# Designing a nanobody against a bacterial isomerase

The target is (4S)-4-hydroxy-5-phosphonooxypentane-2,3-dione isomerase from Alphaproteobacteria, possibly just one domain of it. Its binding site combines a helical surface with a loop and strand near the C-terminus. The binder is a 126-residue nanobody. All structures and binding effects here are computed estimates, and none has been tested in an experiment.

Target sequence: MLIQMVNIKVKEGHAAEFLEAFRINYEGTRSEPGNLRFDVLRDPQDENTFLIYEVFRSAEALEDHRRTEHYKECVRIIDPILAGPRTKVYYNAEMADFL

Starting nanobody: EVQLVESGGGLVQPGGSLRLSCAASGFTISDYDVSWVRQAPGKGLEWIGRISHRGTTYYNPSLKSLVTISRDNSKNTLYLQMNSLRAEDTATYYCARDLEVVENLPWPLLAGLDYWGQGTTVTVSS

Predicted starting complex, target first:
């Protein structure tokens, strides 16, 4: 079980472009047998700040995700519109609906 | 476009030293964690060390006495100084960057290294 929360800030004026790229990645990721959760969330006080809540069955499932065309295409589109580095934290599940 | 280009590899005698360079473009090197990784012929990837976005260096404990990582932000370039080289240090050396800055782990997962250079080959032979 691998749980990660990815924080992404985009440049002003680019939130719609971000969401379109992530719609494609979201749809592809939900089809992956190793994905248990992939939520795209936006800060209610900052339209350009997002949290991606991701759960994969294993580190191998995350590797499989990173090899997909929907992942690679999303990264390619997002890179030029970032307002700063993506950041990430990992968690262990103690109590969760996907357990 | 994020690019990493390694240079400085070559043939060196046992006990010798080399400094490898990694020129970065498409991002500011001081904004990210950047790692050195190597792969000996027929072997898996071995993480050498990392310089964090805050400038702190972390090393593989088995290699710590042999290597030094530094960077020059004005040249957007990462360096790997290697000393007292042995035949087992023969490998292709890569620099690589995480897609994300990982805030709560001391070591990157190799899976988190999405941008890789082409590598530079170091051969240690008498």
């Amino acid at each position: 079980m691998l749980i990660q929360m990815v924080n992404i800030k985009v440049k002003e004026g680019h939130a719609a472009e971000f969401l379109e790229a992530f719609r494609i990645n979201y749809e592809g990721t939900r089809s992956e047998p190793g994905n248990l959760r992939f939520d795209v969330l936006r800060d209610p006080q900052d339209e350009n700040t997002f949290l991606i809540y991701e759960v994969f069955r294993s580190a191998e499932a995350l590797e499989d995700h990173r090899r997909t065309e929907h992942y690679k295409e999303c990264v390619r589109i997002i890179d030029p519109i970032l307002a700063g580095p993506r950041t990430k934290v990992y968690y262990n599940a103690e109590m969760a609906d996907f357990l | 476009e994020v690019q990493l280009v390694e240079s400085g590899g070559g043939l060196v005698q046992p006990g010798g030293s080399l400094r490898l360079s990694c020129a970065a473009s498409g991002f500011t090197i001081s904004d990210y964690d950047v790692s050195w990784v190597r792969q000996a012929p027929g072997k898996g990837l071995e993480w050498i060390g990392r310089i964090s976005h805050r400038g702190t260096t972390y090393y593989n404990p088995s290699l710590k006495s042999l290597v030094t990582i530094s960077r020059d932000n004005s040249k957007n370039t990462l360096y790997l100084q290697m000393n007292s080289l042995r035949a087992e240090d023969t490998a292709t050396y890569y620099c690589a960057r995480d897609l994300e800055v990982v805030e709560n782990l001391p070591w990157p997962l190799l899976a988190g290294l999405d941008y890789w250079g082409q590598g530079t080959t170091v051969t240690v032979s008498s």

Numbering runs sequentially along each chain and follows no antibody scheme. At the start, the nanobody's third binding loop, CDR3, makes nearly all the contacts, with its V101 and E103 pairing backbone to backbone with the target stretch from R86 to K88. Every swap is made in the nanobody, and each variant is compared with the parent sequence, the best design up to that point.

## 1. A111E

Is the A111E variant worse at binding the target than the parent sequence?

Result: Yes, it is predicted to be worse. The binder's small A111 rests against target E63. Glutamate would put like charges side by side, a plausible cause, although the variant's placement is too uncertain to confirm it.

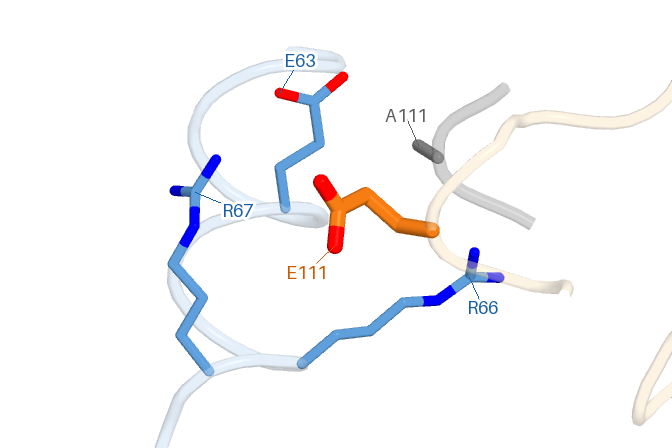
A111E near target E63, R66 and R67, with the old side chain gray, the new one orange and target residues blue. Only one of the repeated predictions is pictured each time, with dashes for its possible hydrogen bonds; the description keeps to bonds found in a majority of the models.

## 2. D114E

Does D114E do anything to binding at all?

Result: Yes, it strengthens predicted binding. Binder D114 forms a salt bridge with target R66 and a hydrogen bond with target Y71. Glutamate keeps both and also packs against that tyrosine, so its extra methylene seems to add contact without sacrificing charge. D114E joins the parent sequence.

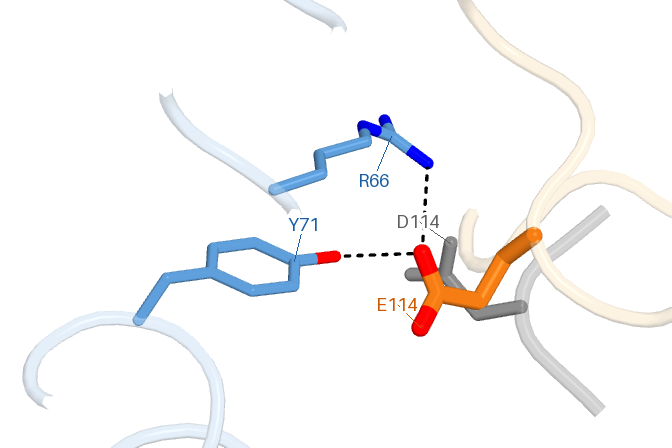
D114E with target R66 and Y71.

## 3. G112L

Is binding to the target lower or higher after G112L?

Result: Neither; it is predicted to be essentially the same. Leucine keeps glycine's backbone hydrogen bond to target R66 and adds packing against target L62, E63 and R66. However, binder E100 loses contact with target V6, binder A111 leaves target A59, and binder E114 loses its hydrogen bond to target Y71. Gains and losses may cancel, and the parent sequence stays.

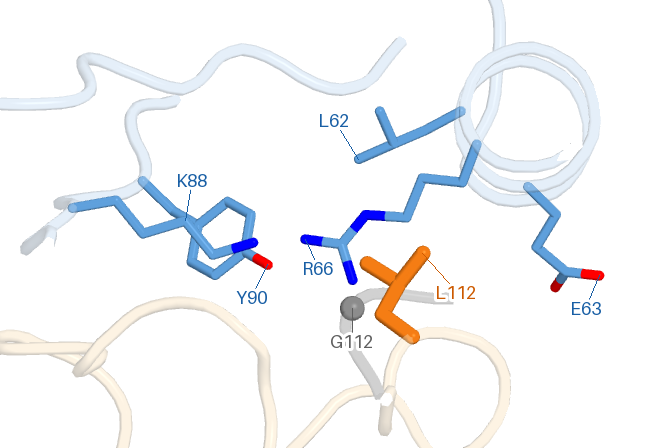
G112L among target L62, E63, R66, K88 and Y90.

## 4. Y32F+D98P

Would Y32F+D98P hurt how this binder sticks to the target?

Result: Yes, it is predicted to hurt badly. In the parent sequence, Y32 of CDR1 lies against target P85, and D98 of CDR3 forms salt bridges with target R66 and K88. The variant has no reliable bound arrangement. Phenylalanine removes a hydroxyl, while proline removes a charge and constrains the backbone; either or both could be responsible.

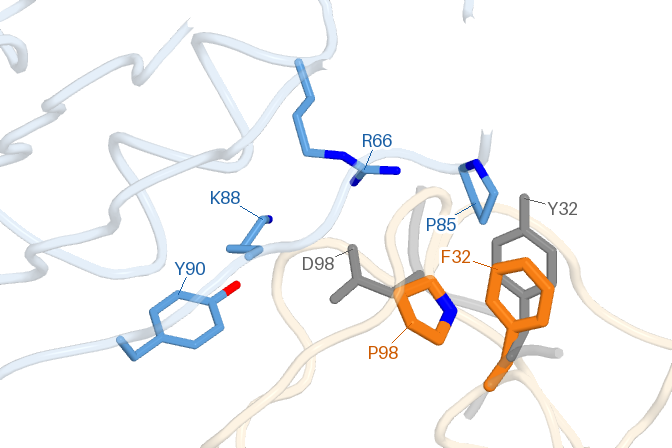
Y32F+D98P with target R66, P85, K88 and Y90.

## 5. N104W

Would N104W disrupt binding to the target?

Result: Yes, modelled binding is severely disrupted. Binder N104 touches target V89 and hydrogen-bonds to the backbone of target Y90. With tryptophan, the complex cannot be placed with confidence. A bulky ring probably cannot reproduce the fit of a small amide against the strand.

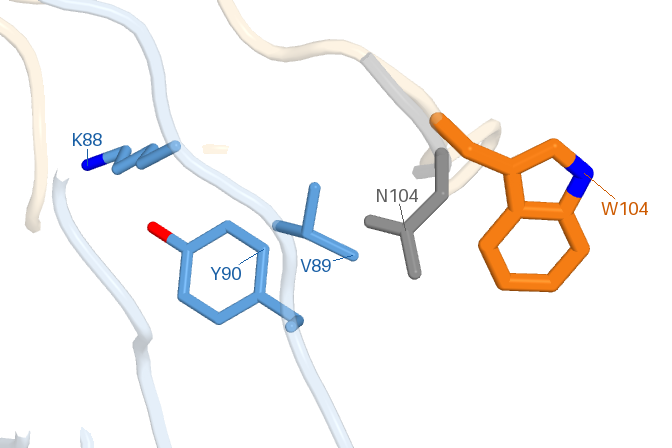
N104W beside target K88, V89 and Y90.

## 6. Y32L

Is the Y32L variant worse at binding than the parent sequence?

Result: Yes, it is predicted to be far worse. Binder Y32 leans on target P85, and leucine yields no trustworthy pose. Aromatic faces often pack well against proline, which may explain the loss, but the tyrosine's hydroxyl could matter too.

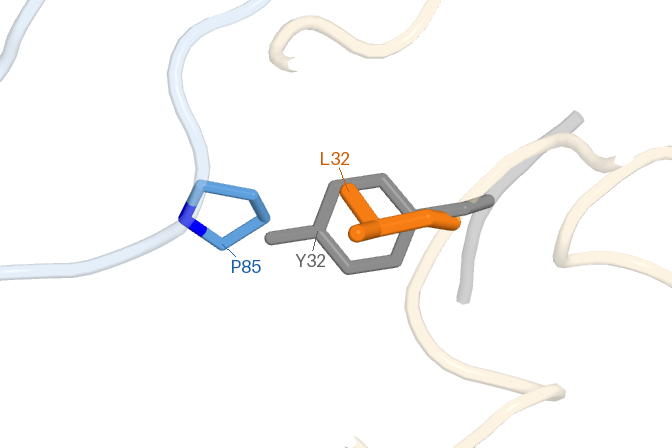
Y32L next to target P85.

## 7. Y115L

Does Y115L have any effect on binding?

Result: Yes, it weakens computed binding. Binder Y115 only grazes target D79 in the parent sequence, yet leucine leaves the binding arrangement uncertain. So faint a contact does not explain the loss.

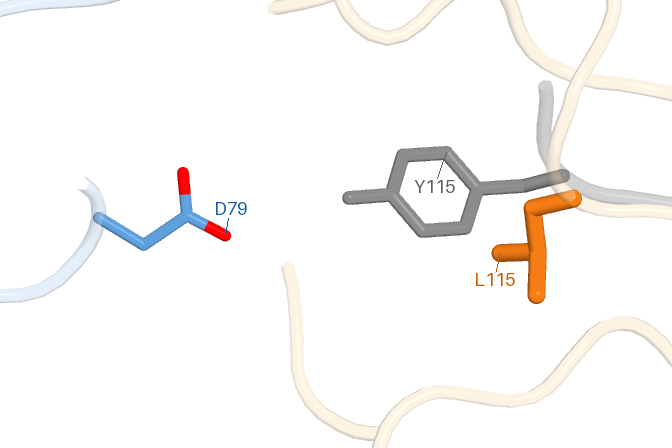
Y115L near target D79.

## 8. E100L

Is binding lower or higher after E100L?

Result: Much lower, by prediction. Binder E100 forms salt bridges with target R66 and K88 while packing against target V6, R86, T87 and K88. No dependable pose emerges for leucine, which could supply packing but has no charge to offer this basic patch.

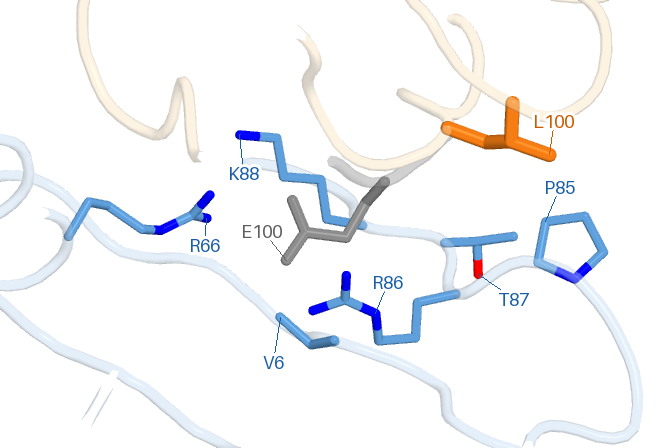
E100L among target V6, R66 and P85 through K88.

## 9. W107E

Would W107E hurt the binder's hold on the target?

Result: No, it is actually predicted to help. Neither tryptophan nor glutamate at binder position 107 makes a lasting target contact, so the contacts offer no explanation. An effect on loop shape or overall charge is possible. W107E is carried forward alongside D114E.

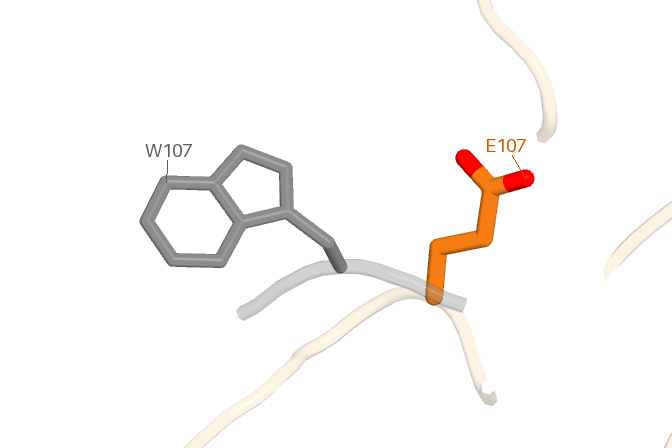
W107E, with the old binder laid onto the new pose and no target residue close enough to draw.

## 10. E103D

Would E103D disrupt binding to the target?

Result: Yes, binding is expected to weaken. Aspartate preserves the backbone hydrogen bond between binder position 103 and target K88 but loses glutamate's packing against target T87. Since the charge is unchanged, shorter reach is the likely problem.

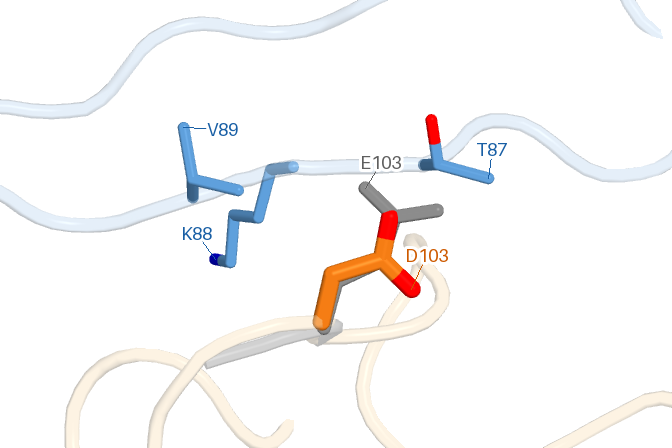
E103D beside target T87, K88 and V89.

## 11. L99D

Is the L99D variant a worse binder than the parent sequence?

Result: Yes, far worse in the prediction. Binder L99 nestles against target Y71, V75 and R86, whereas the aspartate variant has no convincing placement. Even with an arginine nearby, taking a carboxylate out of water to sit beside tyrosine and valine is probably costly.

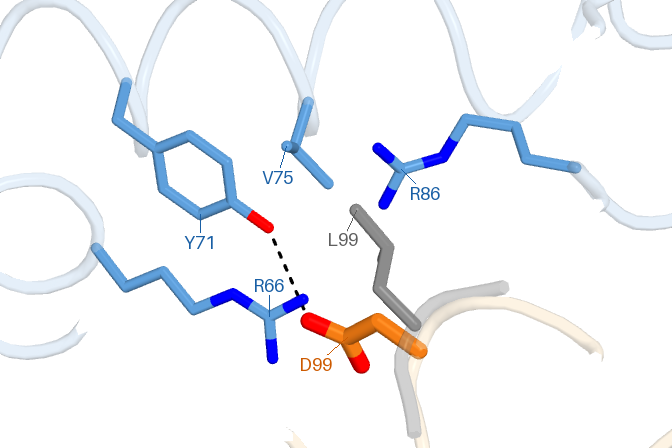
L99D with target R66, Y71, V75 and R86.

## 12. G112D

Does G112D change binding at all?

Result: Yes, it weakens predicted binding. Binder G112 only brushes target L62, R66 and Y90. Aspartate gains salt bridges to target R66 and K88, a backbone hydrogen bond to that arginine, and packing and a hydrogen bond with target Y90. Binder E103 also reaches target V89, while binder D98 loses its bridge to target K88.

More contacts need not make a better design. Perhaps the added acid competes for partners that the binder's other acids already use.

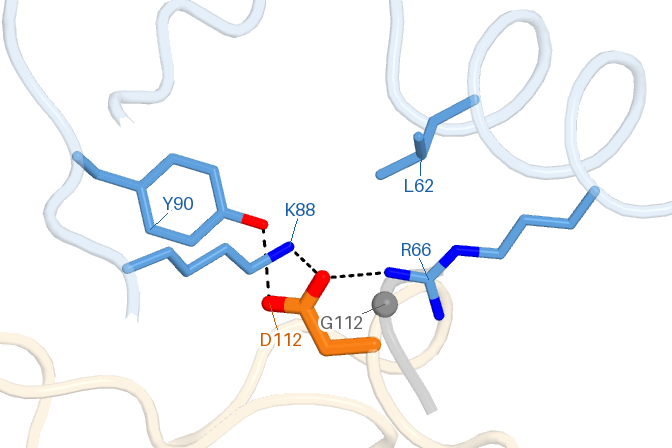
G112D among target L62, R66, K88 and Y90.

## 13. L105M+G112L

Is binding lower or higher after L105M+G112L?

Result: Higher, as modelled. Binder M105 lies against target Y90, as leucine did. Binder L112 replaces glycine's glancing contacts with packing against target L62, E63 and R66 and a backbone hydrogen bond to that arginine. Elsewhere, binder E100 gains a salt bridge to target R86, and binder V102 and E103 gain contact with target K88 and V89, respectively. Binder D98 loses its bridge to target K88, and binder L99 leaves target V75 and R86.

G112L alone was neutral in an earlier parent sequence, and L105M has no separate test, so neither gets sole credit. Both are carried forward.

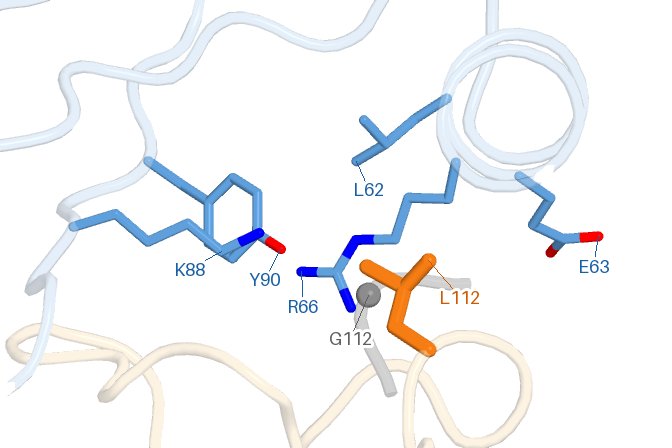
G112L with target L62, E63, R66, K88 and Y90.

## 14. E100W

Would E100W hurt how the nanobody sticks?

Result: Yes, a large loss is predicted. Tryptophan packs broadly against target V6, I8, R86, T87 and K88 but gives up glutamate's salt bridges to target R66, R86 and K88. Binder L99 also shifts from target Y71 to V75 and R86. As with E100L, hydrophobic surface appears a poor substitute for charge here.

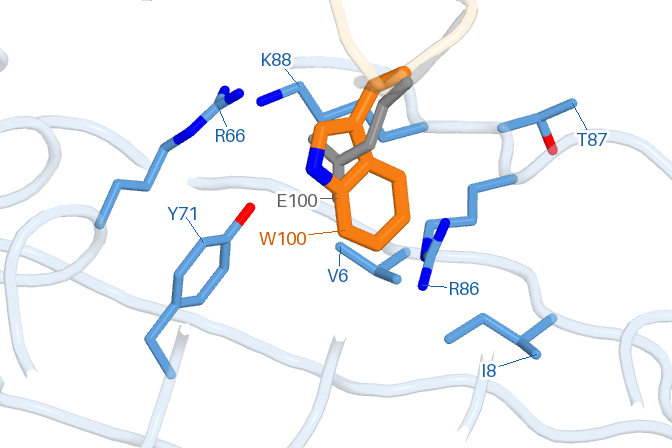
E100W among target V6, I8, R66, Y71 and R86 through K88.

## 15. L110I+L112G

Would L110I+L112G disrupt binding?

Result: Yes, computed binding falls sharply. Binder position 110 has no persistent target contact with either side chain. Glycine at 112 retains the backbone hydrogen bond to target R66 but loses leucine's packing on the helix. Binder E100 trades its bridge to target R86 for contact with target V6, binder V102 leaves target K88, and binder L99 regains target V75 and R86.

The lost helix packing may matter, but branched isoleucine could also reshape the loop, and this variant cannot separate the two.

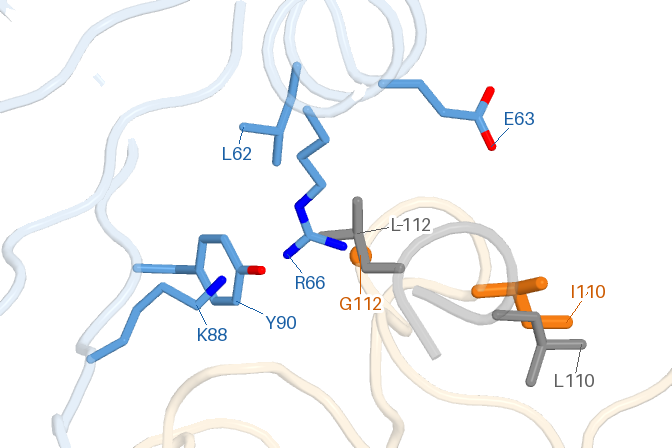
L110I+L112G with target L62, E63, R66, K88 and Y90.

## 16. V102D

Is the V102D variant worse at binding than the parent sequence?

Result: No, it is predicted to be about equivalent. Both side chains rest against target K88 and Y90, and the lysine may make an acid tolerable. Binder D98 regains its bridge to target K88 and binder L109 gains packing with target A59, without a clear benefit. The parent sequence keeps valine.

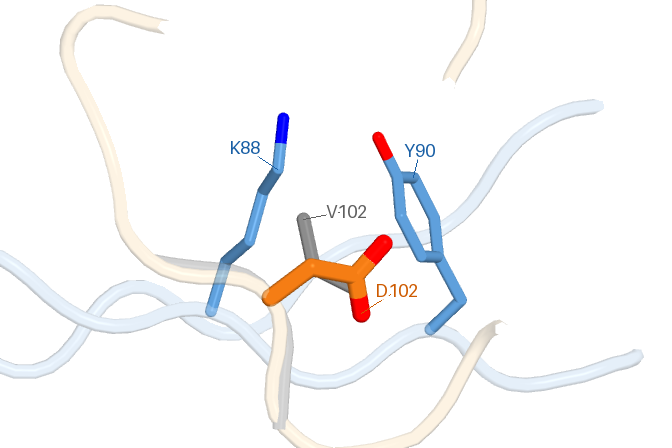
V102D beside target K88 and Y90.

## 17. V101Y+L109V

Does V101Y+L109V do anything to binding?

Result: Yes, it greatly weakens predicted binding. Binder V101 makes backbone hydrogen bonds with target R86 and K88 and touches target T87, while binder L109 only skims target L2, A59 and Y90. The variant's position on the target is unresolved. Tyrosine might crowd the backbone pairing, but neither swap is tested alone.

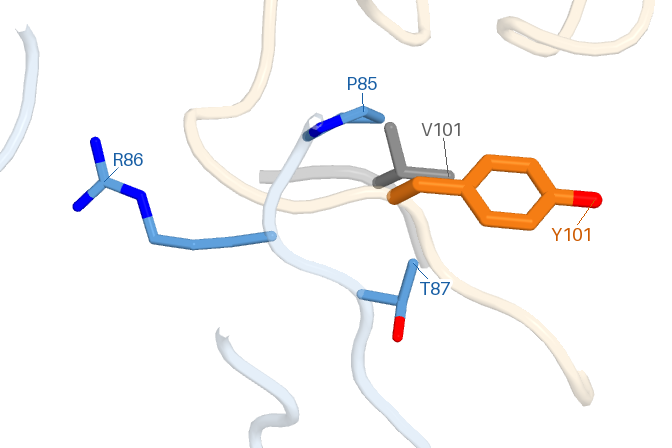
V101Y near target P85, R86 and T87.

## 18. E100D

Is binding lower or higher after E100D?

Result: Lower, according to the prediction. Aspartate keeps the salt bridges to target R66, R86 and K88 and the packing on the latter pair, so its own contacts do not explain the drop. Binder L99 moves from target Y71 to V75 and R86, suggesting that the loop adjusts to the shorter acid at some cost.

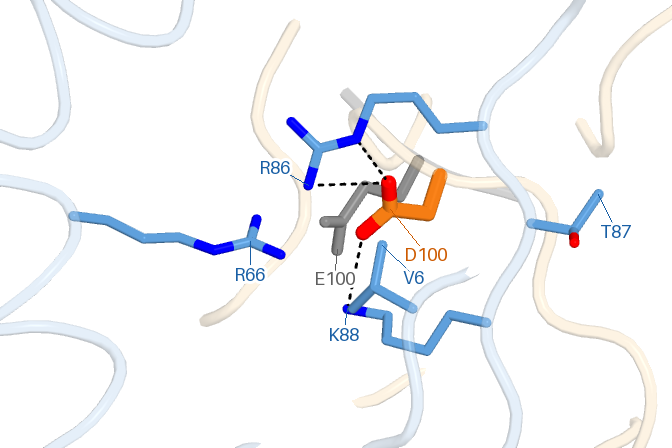
E100D among target V6, R66, R86, T87 and K88.

## 19. L99G

Would L99G hurt the nanobody's grip on the target?

Result: Yes, it is predicted to hurt. Glycine gives up leucine's packing against target Y71 and makes a backbone hydrogen bond to target R86. Binder D98 regains its bridge to target K88 and binder E100 reaches target V6 and T87, but binder A111 and L112 both lose target E63, and the latter also loses its packing on target R66. Together with L99D, this suggests that a hydrophobic side chain here helps seat the loop.

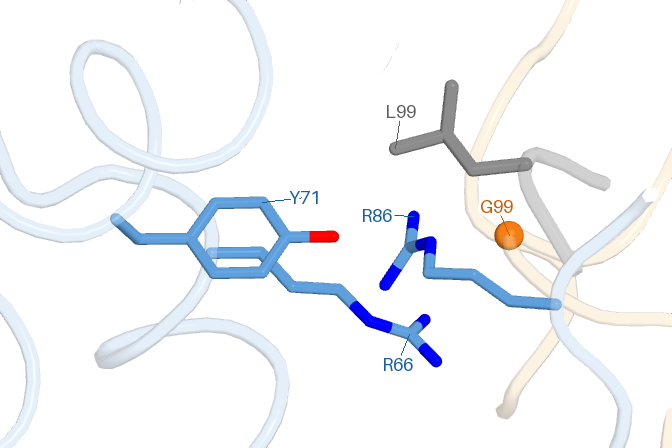
L99G with target R66, Y71 and R86.

## The best design

The overall best carries L105M+W107E+G112L+D114E. Its predicted binding is far better than that of the starting nanobody, and its interface is modelled with moderate confidence.

Final sequence: EVQLVESGGGLVQPGGSLRLSCAASGFTISDYDVSWVRQAPGKGLEWIGRISHRGTTYYNPSLKSLVTISRDNSKNTLYLQMNSLRAEDTATYYCARDLEVVENMPEPLLALLEYWGQGTTVTVSS

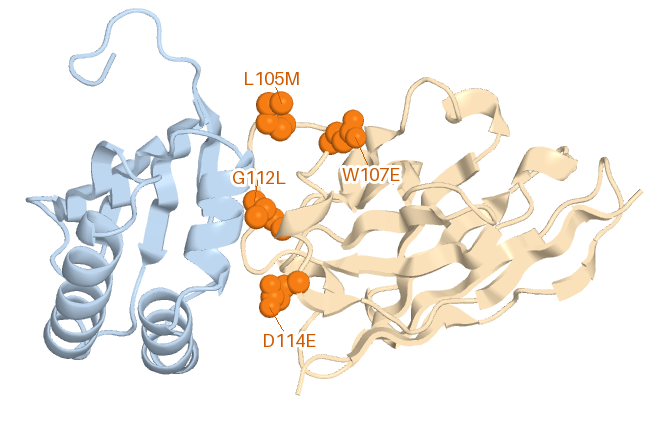
The whole final complex, with the target pale blue, the binder pale orange and side chains that differ from the start as orange spheres.

## What this target wants from a binder

The predictions favor a CDR3 that pairs with the target backbone through binder V101 and E103 and presents acids to target R66, R86 and K88. Length matters as well as charge: glutamate is preferred to aspartate at binder positions 100, 103 and 114. Binder D98 adds a salt bridge, though its contribution is not isolated.

Around this core, they favor binder L99 against target Y71, binder Y32 against target P85, and the small amide of binder N104 at the backbone of target Y90. Binder M105 and L112 are favored as a pair, covering target Y90 and the helix. Binder E107 and Y115 are preferred for reasons the contacts leave open, and position 102 accepts valine or aspartate.

In the binder, the predictions argue against hydrophobic replacements at 100, tryptophan at 104, glycine at 99, and new acids at 99, 111 or 112, even though basic target residues lie nearby.